# Mutations in a minibinder against a Lachnospiraceae ASCH domain-containing protein

The target was an ASCH domain-containing protein from Lachnospiraceae.

Target sequence: MDRAFIVKEHWGNLILDGSKPWEIRGTGTQVRGRVGVIFSGTGMIQGSVEIVGSSLLLREDFDMFRKYHHIPGEFDSLPYGEPHIWYLKEAIRFTEPIPYRHPQGAVIWVNLSKGERKE

Starting binder sequence: MKGMNKKEKKKERKKIIKQLLVQIREAIASIEKLLKAKGTKKDKKQIKDFLAMIIAQTRYIMELLAQ

Here is the predicted structure of the unmutated complex.
């Protein structure tokens, strides 16, 4: 596990519970495999999840598959010009969250292979 | 996409479709693996999640082909 993504705690809990297999973002991702899940503002990696794919989010899919992304309201209310789905599987919540060093300027991704040691 | 002519847009759509087909093939392979593993309730949920992904990606391919 060499990287993690940052998510707000509410959405992160749904991901780690296995209730939210669709993470909605403003761009797609080429990242695949097991990644850490960081709750924003906590300084901690709370768990991990596998990214298995990514594609554009269509309006029809937003409404039809709301049980997968959990976002209320209308497609047009999303804060993204071109929303994308990150498909997630096999969420694991850590019993003991792991501290990490937050790189300056990191907003979405954290590279753990260079910044994973924090005393 | 911004500033692309018709030929460039068509090439980009084809590239995107190919990438989606790879993801669909991988999702199918994952379903087949889960079916061999003597399914649990968790496995059945995972199969349904992969199927939902395939449905969404297939619909996106159809939208791209209609352009």

All structures and outcomes described here were predicted by computation rather than measured.

## M to E at position 53 and Q to E at position 57

This mutant was far inferior by the score to the starting binder, which remained the working design. Both original side chains had rested against target Y87, and no reliable pose emerged without them. Carboxylates were probably costly to bury beside that aromatic ring.

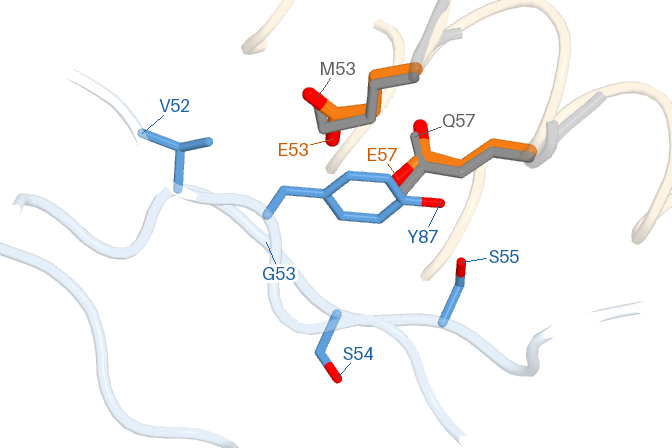
M to E at position 53 and Q to E at position 57, overlaid on the earlier pose near target Y87, with old side chains gray, new ones orange and target residues blue. These views use one predicted model apiece and draw its polar contacts as dashes; the description keeps to bonds found in a majority of the models.

## M to Y at position 1, L to V at position 20 and R to F at position 59

By the score, these mutations were greatly inferior, and the binder's placement became uncertain. Binder M1 had grazed target E82, L20 had met target S55, and R59 had contacted target M64 and formed a salt bridge with D61. Phenylalanine cannot supply that bridge, one plausible cause.

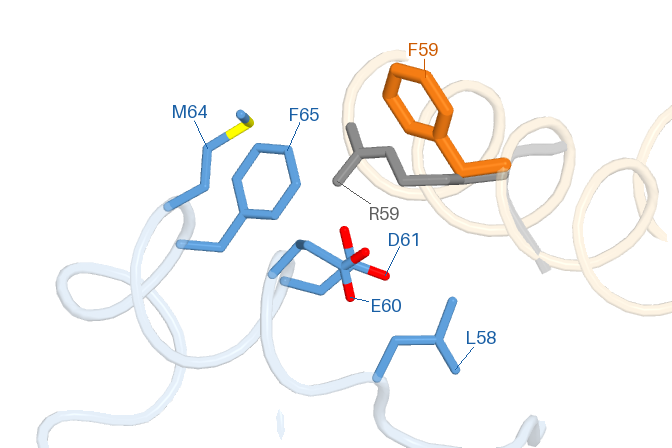
R to F at position 59, overlaid on the earlier pose near target D61 and M64.

## M to L at position 53 and A to L at position 56

The double leucine mutant was far inferior by the score and lacked a dependable pose. Binder M53 had lain against target Y87, and A56 against target W22. Branched side chains may have fitted poorly at either site.

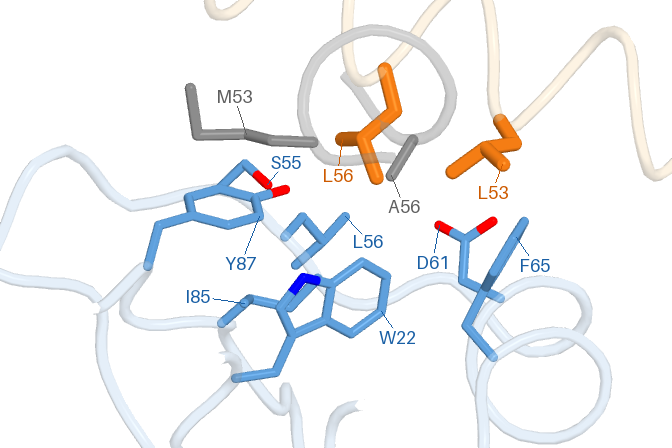
M to L at position 53 and A to L at position 56, near target W22 and Y87.

## D to M at position 49, M to Y at position 53 and R to D at position 59

This combination proved much inferior by the score and could not be placed reliably. It altered the side chains facing target P21, Y68 and Y87, and substituted an acid for the partner of target D61, where repulsion may have contributed.

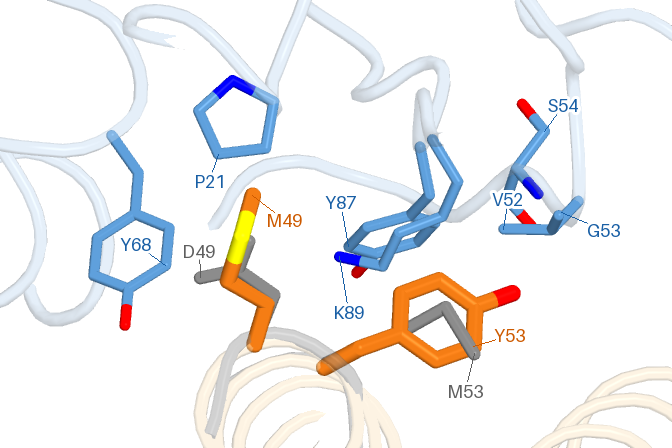
D to M at position 49 and M to Y at position 53, overlaid on the earlier pose near target P21, Y68 and Y87.

## Q to N at position 46 and A to Y at position 56

The mutant was inferior by the score. Binder N46 preserved a hydrogen bond to target E90, while Y56 reached beyond target W22 to L56, L57, D61, F65 and I85 and added backbone hydrogen bonds. However, binder L20, D49 and A52 lost target S55, Y68 and F65, respectively, suggesting that the large ring displaced neighbouring contacts.

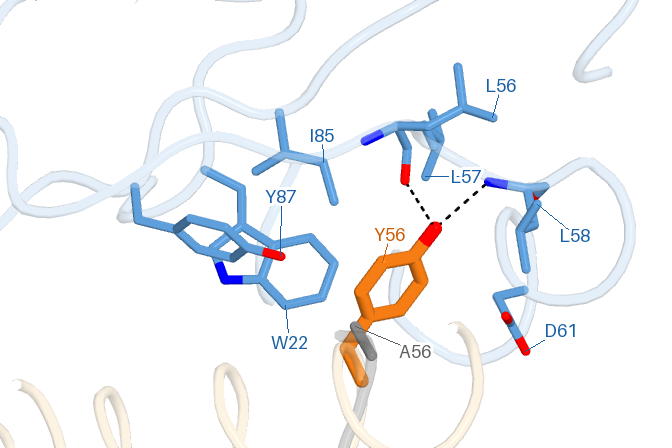
A to Y at position 56, among target W22, L56, D61 and I85.

## Q to H at position 46 and R to K at position 59

By the score, this pair was far inferior, and the binder adopted a different pose. Its H46 lay against target L56 instead of bonding to E90, and K59 had no stable partner. Keeping the positive charge was insufficient in this combination.

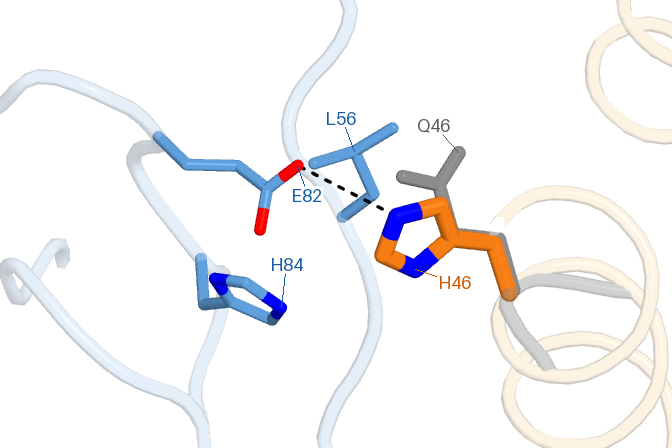
Q to H at position 46 near target L56, with the old binder overlaid on the new pose.

## L to F at position 20 and D to E at position 49

These mutations were greatly inferior by the score and left the pose unresolved. Binder L20 had touched target S55, and D49 had touched target P21 and Y68. Both replacements were larger, so crowding was possible.

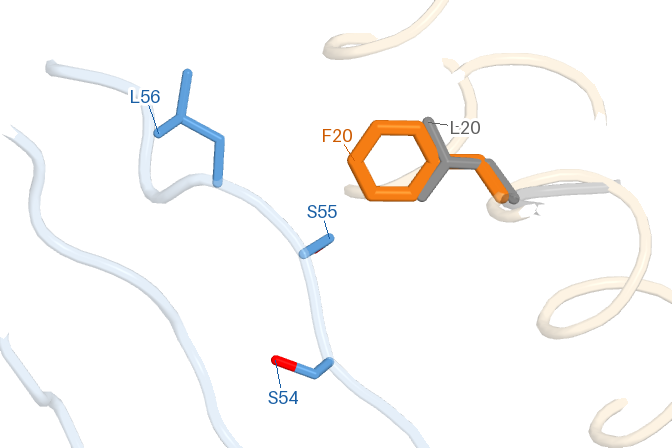
L to F at position 20, overlaid on the earlier pose near target S55.

## F to Y at position 50 and R to E at position 59

The result was much inferior by the score, with the binder repositioned. Its Y50 hydrogen-bonded to target K89 but lost V52, while E59 left target D61 and M64 for F65, Y68 and a salt bridge with K67. Charge reversal may have encouraged the move.

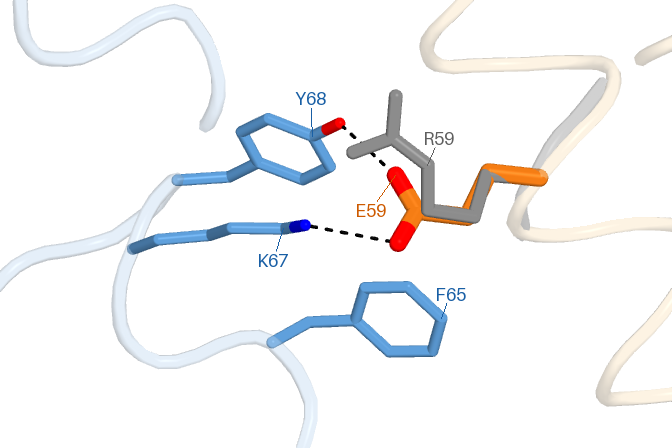
R to E at position 59 near target F65, K67 and Y68, with the old binder overlaid on the new pose.

## Q to F at position 23 and Y to F at position 60

This mutant was far inferior by the score, with no trustworthy pose. Binder Q23 had hydrogen-bonded to the backbone of target S54, which a phenyl ring cannot do. Binder Y60, beside target L56, also lost its hydroxyl, and the effects could not be separated.

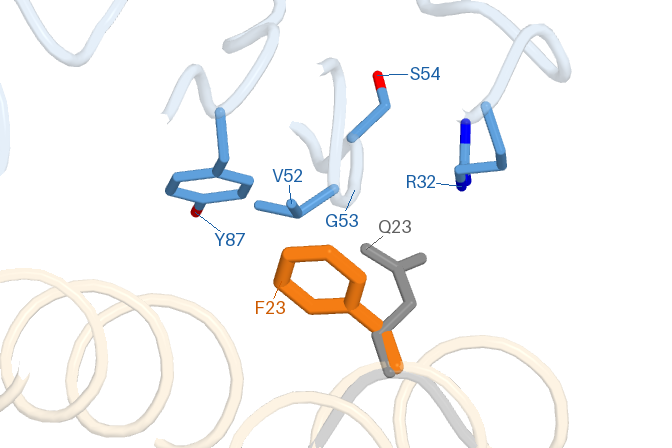
Q to F at position 23, overlaid on the earlier pose near target G53 and S54.

## L to R at position 20 and R to Y at position 59

The pair proved greatly inferior by the score, and its placement was uncertain. Introducing charge beside target S55, removing the salt bridge to target D61, or both could have been responsible.

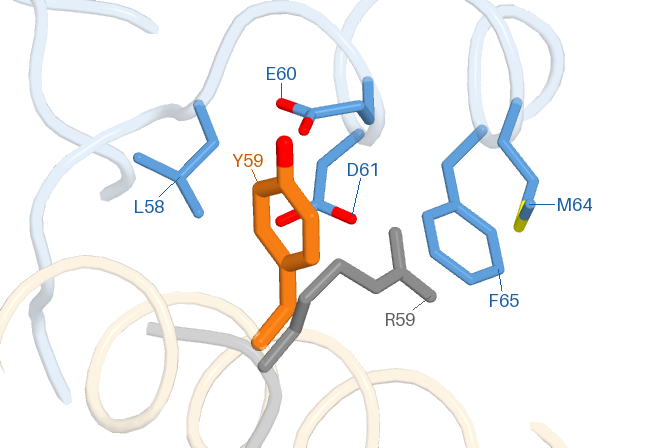
R to Y at position 59, overlaid on the earlier pose near target D61 and M64.

## A to N at position 56 and E to H at position 63

This mutant was roughly equivalent by the score and was not retained. Binder N56 stayed against target W22 and hydrogen-bonded to S55, D61 and Y87, while H63 engaged target L58 more fully. Lost contacts, including those with target Y68 and M64, may have offset these gains.

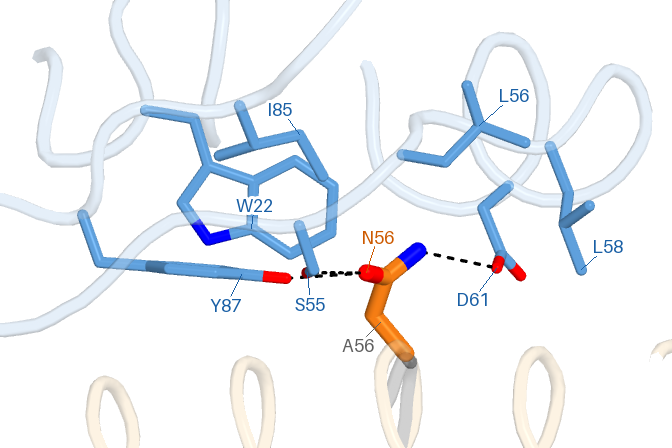
A to N at position 56, among target W22, S55, D61 and Y87.

## L to F at position 20, D to E at position 49 and E to D at position 63

By the score, the triple mutant was far inferior, and it yielded no reliable pose. Shortening binder E63, which had only brushed target L58, did not rescue the previously tested pair at positions 20 and 49.

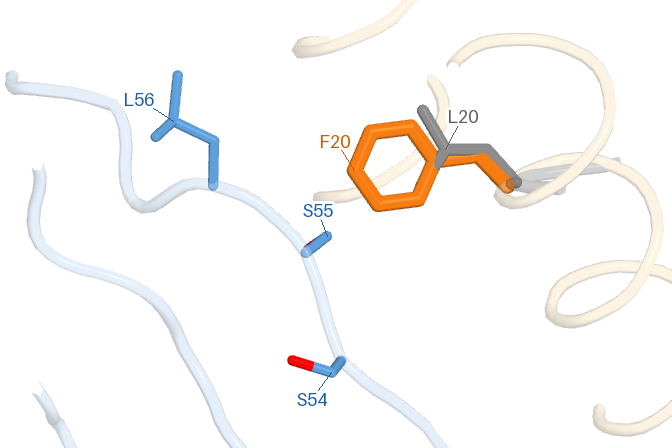
L to F at position 20, overlaid on the earlier pose beside target S54, S55 and L56.

## K to E at position 42 and Y to R at position 60

This combination was much inferior by the score and left the pose in doubt. Binder K42 had lacked a stable partner, so loss of the aromatic ring against target L56 seemed the likelier cause.

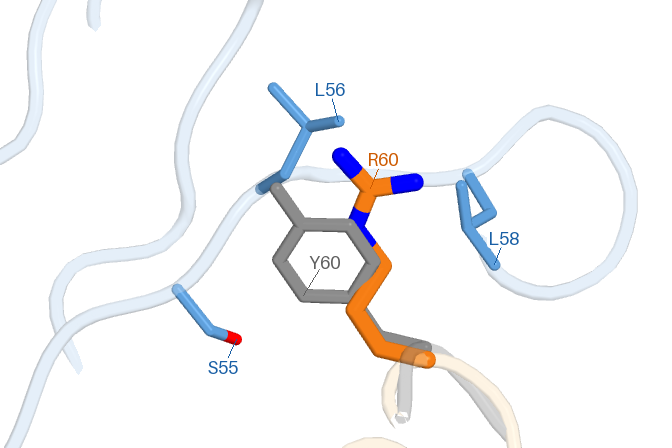
Y to R at position 60, overlaid on the earlier pose near target L56.

## Q to N at position 23 and Q to L at position 46

These mutations were inferior by the score. The shorter binder N23 only grazed target G53 and apparently could not reach the S54 backbone, while binder L46 gave up the hydrogen bond to target E90. New contacts elsewhere did not compensate.

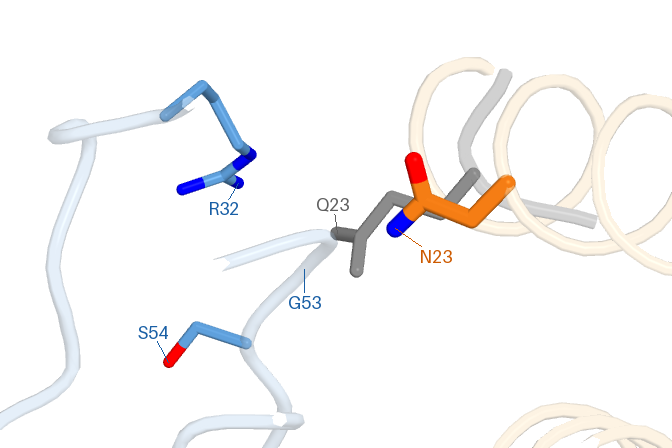
Q to N at position 23, near target G53 and S54.

## Q to E at position 23 and Q to L at position 57

This mutant was superior by the score and became the working design. Binder E23, matching glutamine in length, kept the contacts with target G53 and S54 and added a salt bridge to R32. Binder L57 offered target Y87 a nonpolar surface, and either mutation could have helped. Elsewhere, binder M53 gained target V52, R59 exchanged target M64 for L58 and E60, and L20 left target S55.

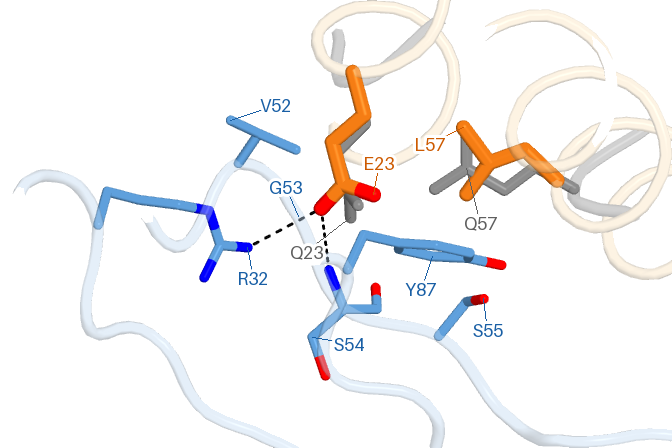
Q to E at position 23 and Q to L at position 57, near target R32, S54 and Y87.

## D to Q at position 49 and E to K at position 63

By the score, this pair was superior to the new working design and was carried forward. Binder Q49 remained against target P21 and Y68, and K63 settled onto target L58. Binder Q19 gained a hydrogen bond to target Q30, while K45 lost its bond to target G18. Shedding negative charge may have suited a target surface bearing E60 and D61.

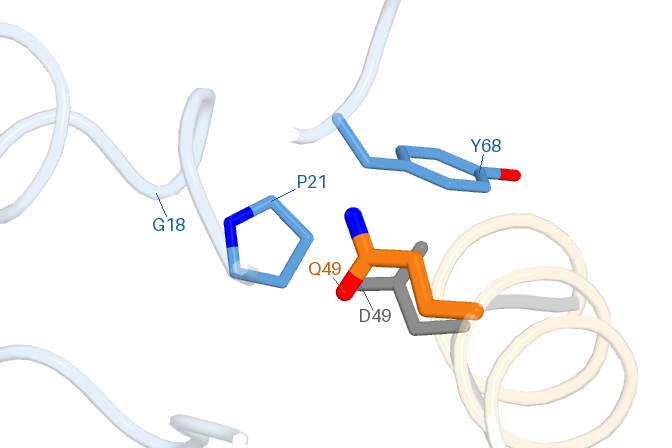
D to Q at position 49, near target P21 and Y68.

## A to D at position 52 and R to Y at position 59

The mutant was far inferior by the score and had no dependable pose. It put a charge where binder A52 had met the rings of target F65 and Y68, and removed the salt bridge to target D61. Either was plausibly harmful.

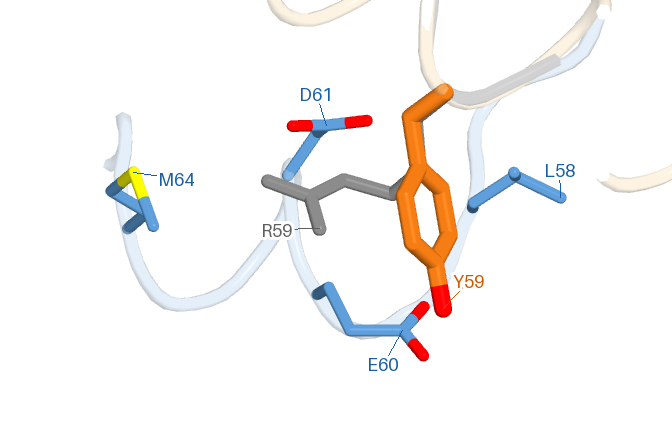
R to Y at position 59, overlaid on the earlier pose near target L58, E60 and D61.

## Q to R at position 19, K to E at position 45 and Y to H at position 60

These mutations were superior by the score and entered the working design. Binder R19 lost the bond to target Q30, but E45 hydrogen-bonded to target Y68, whereas lysine had only skimmed G18. Binder H60 kept a ring against target S55 and L56 and added a hydrogen bond to the L56 backbone, and binder K63 also reached L56. The new interactions probably outweighed the loss, although no mutation was tested alone.

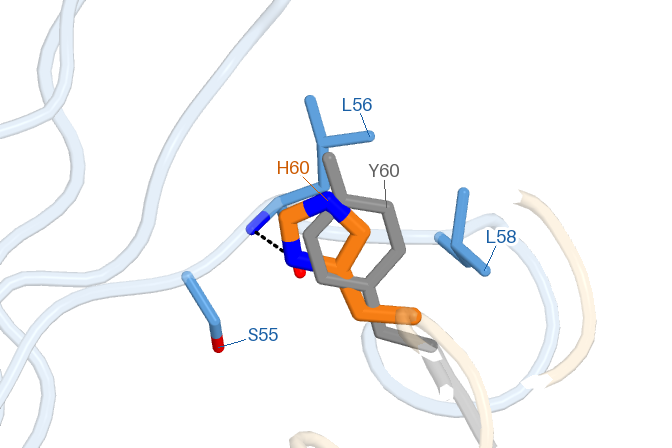
Y to H at position 60, near target S55 and L56.

## The final design and what the predictions favored

The last working design was the best overall, far superior to the start by the score, with a confidently predicted interface.

Final binder sequence: MKGMNKKEKKKERKKIIKRLLVEIREAIASIEKLLKAKGTKKDKEQIKQFLAMIIALTRHIMKLLAQ

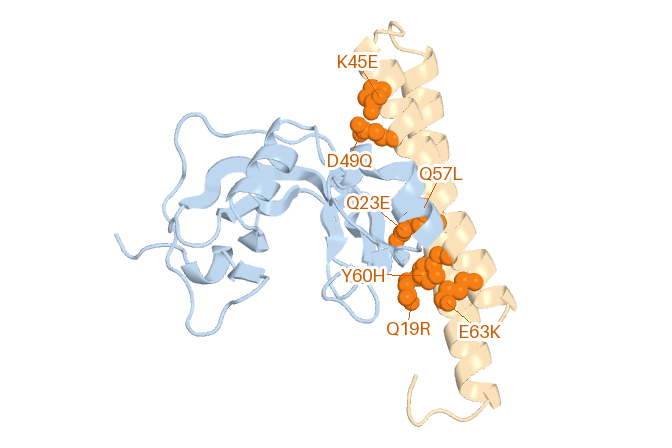
The final complex, with the target pale blue, the binder pale orange and side chains differing from the start as orange spheres.

The predictions favored an interface carried mainly by the binder's second helix. Its nonpolar centre placed A52 and I55 against target F65, a compact A56 against target W22, and M53 and L57 against target Y87, with F50 beside target K89. Around it, they favored arginine at position 59 for target D61, glutamate at 23 for target R32 and the S54 backbone, and histidine at 60 for target L56. Binder E45 and Q49 near target Y68, and K63 on target L58, completed the edge.

The predictions argued against replacing binder R59 or M53, putting acids in the nonpolar centre, shortening position 23 or making it aromatic, and placing leucine or tyrosine at 56, although asparagine was tolerated there. Every mutant altering binder L20 also fared poorly. Because mutations always came in groups, these preferences remained inferences about predicted binding.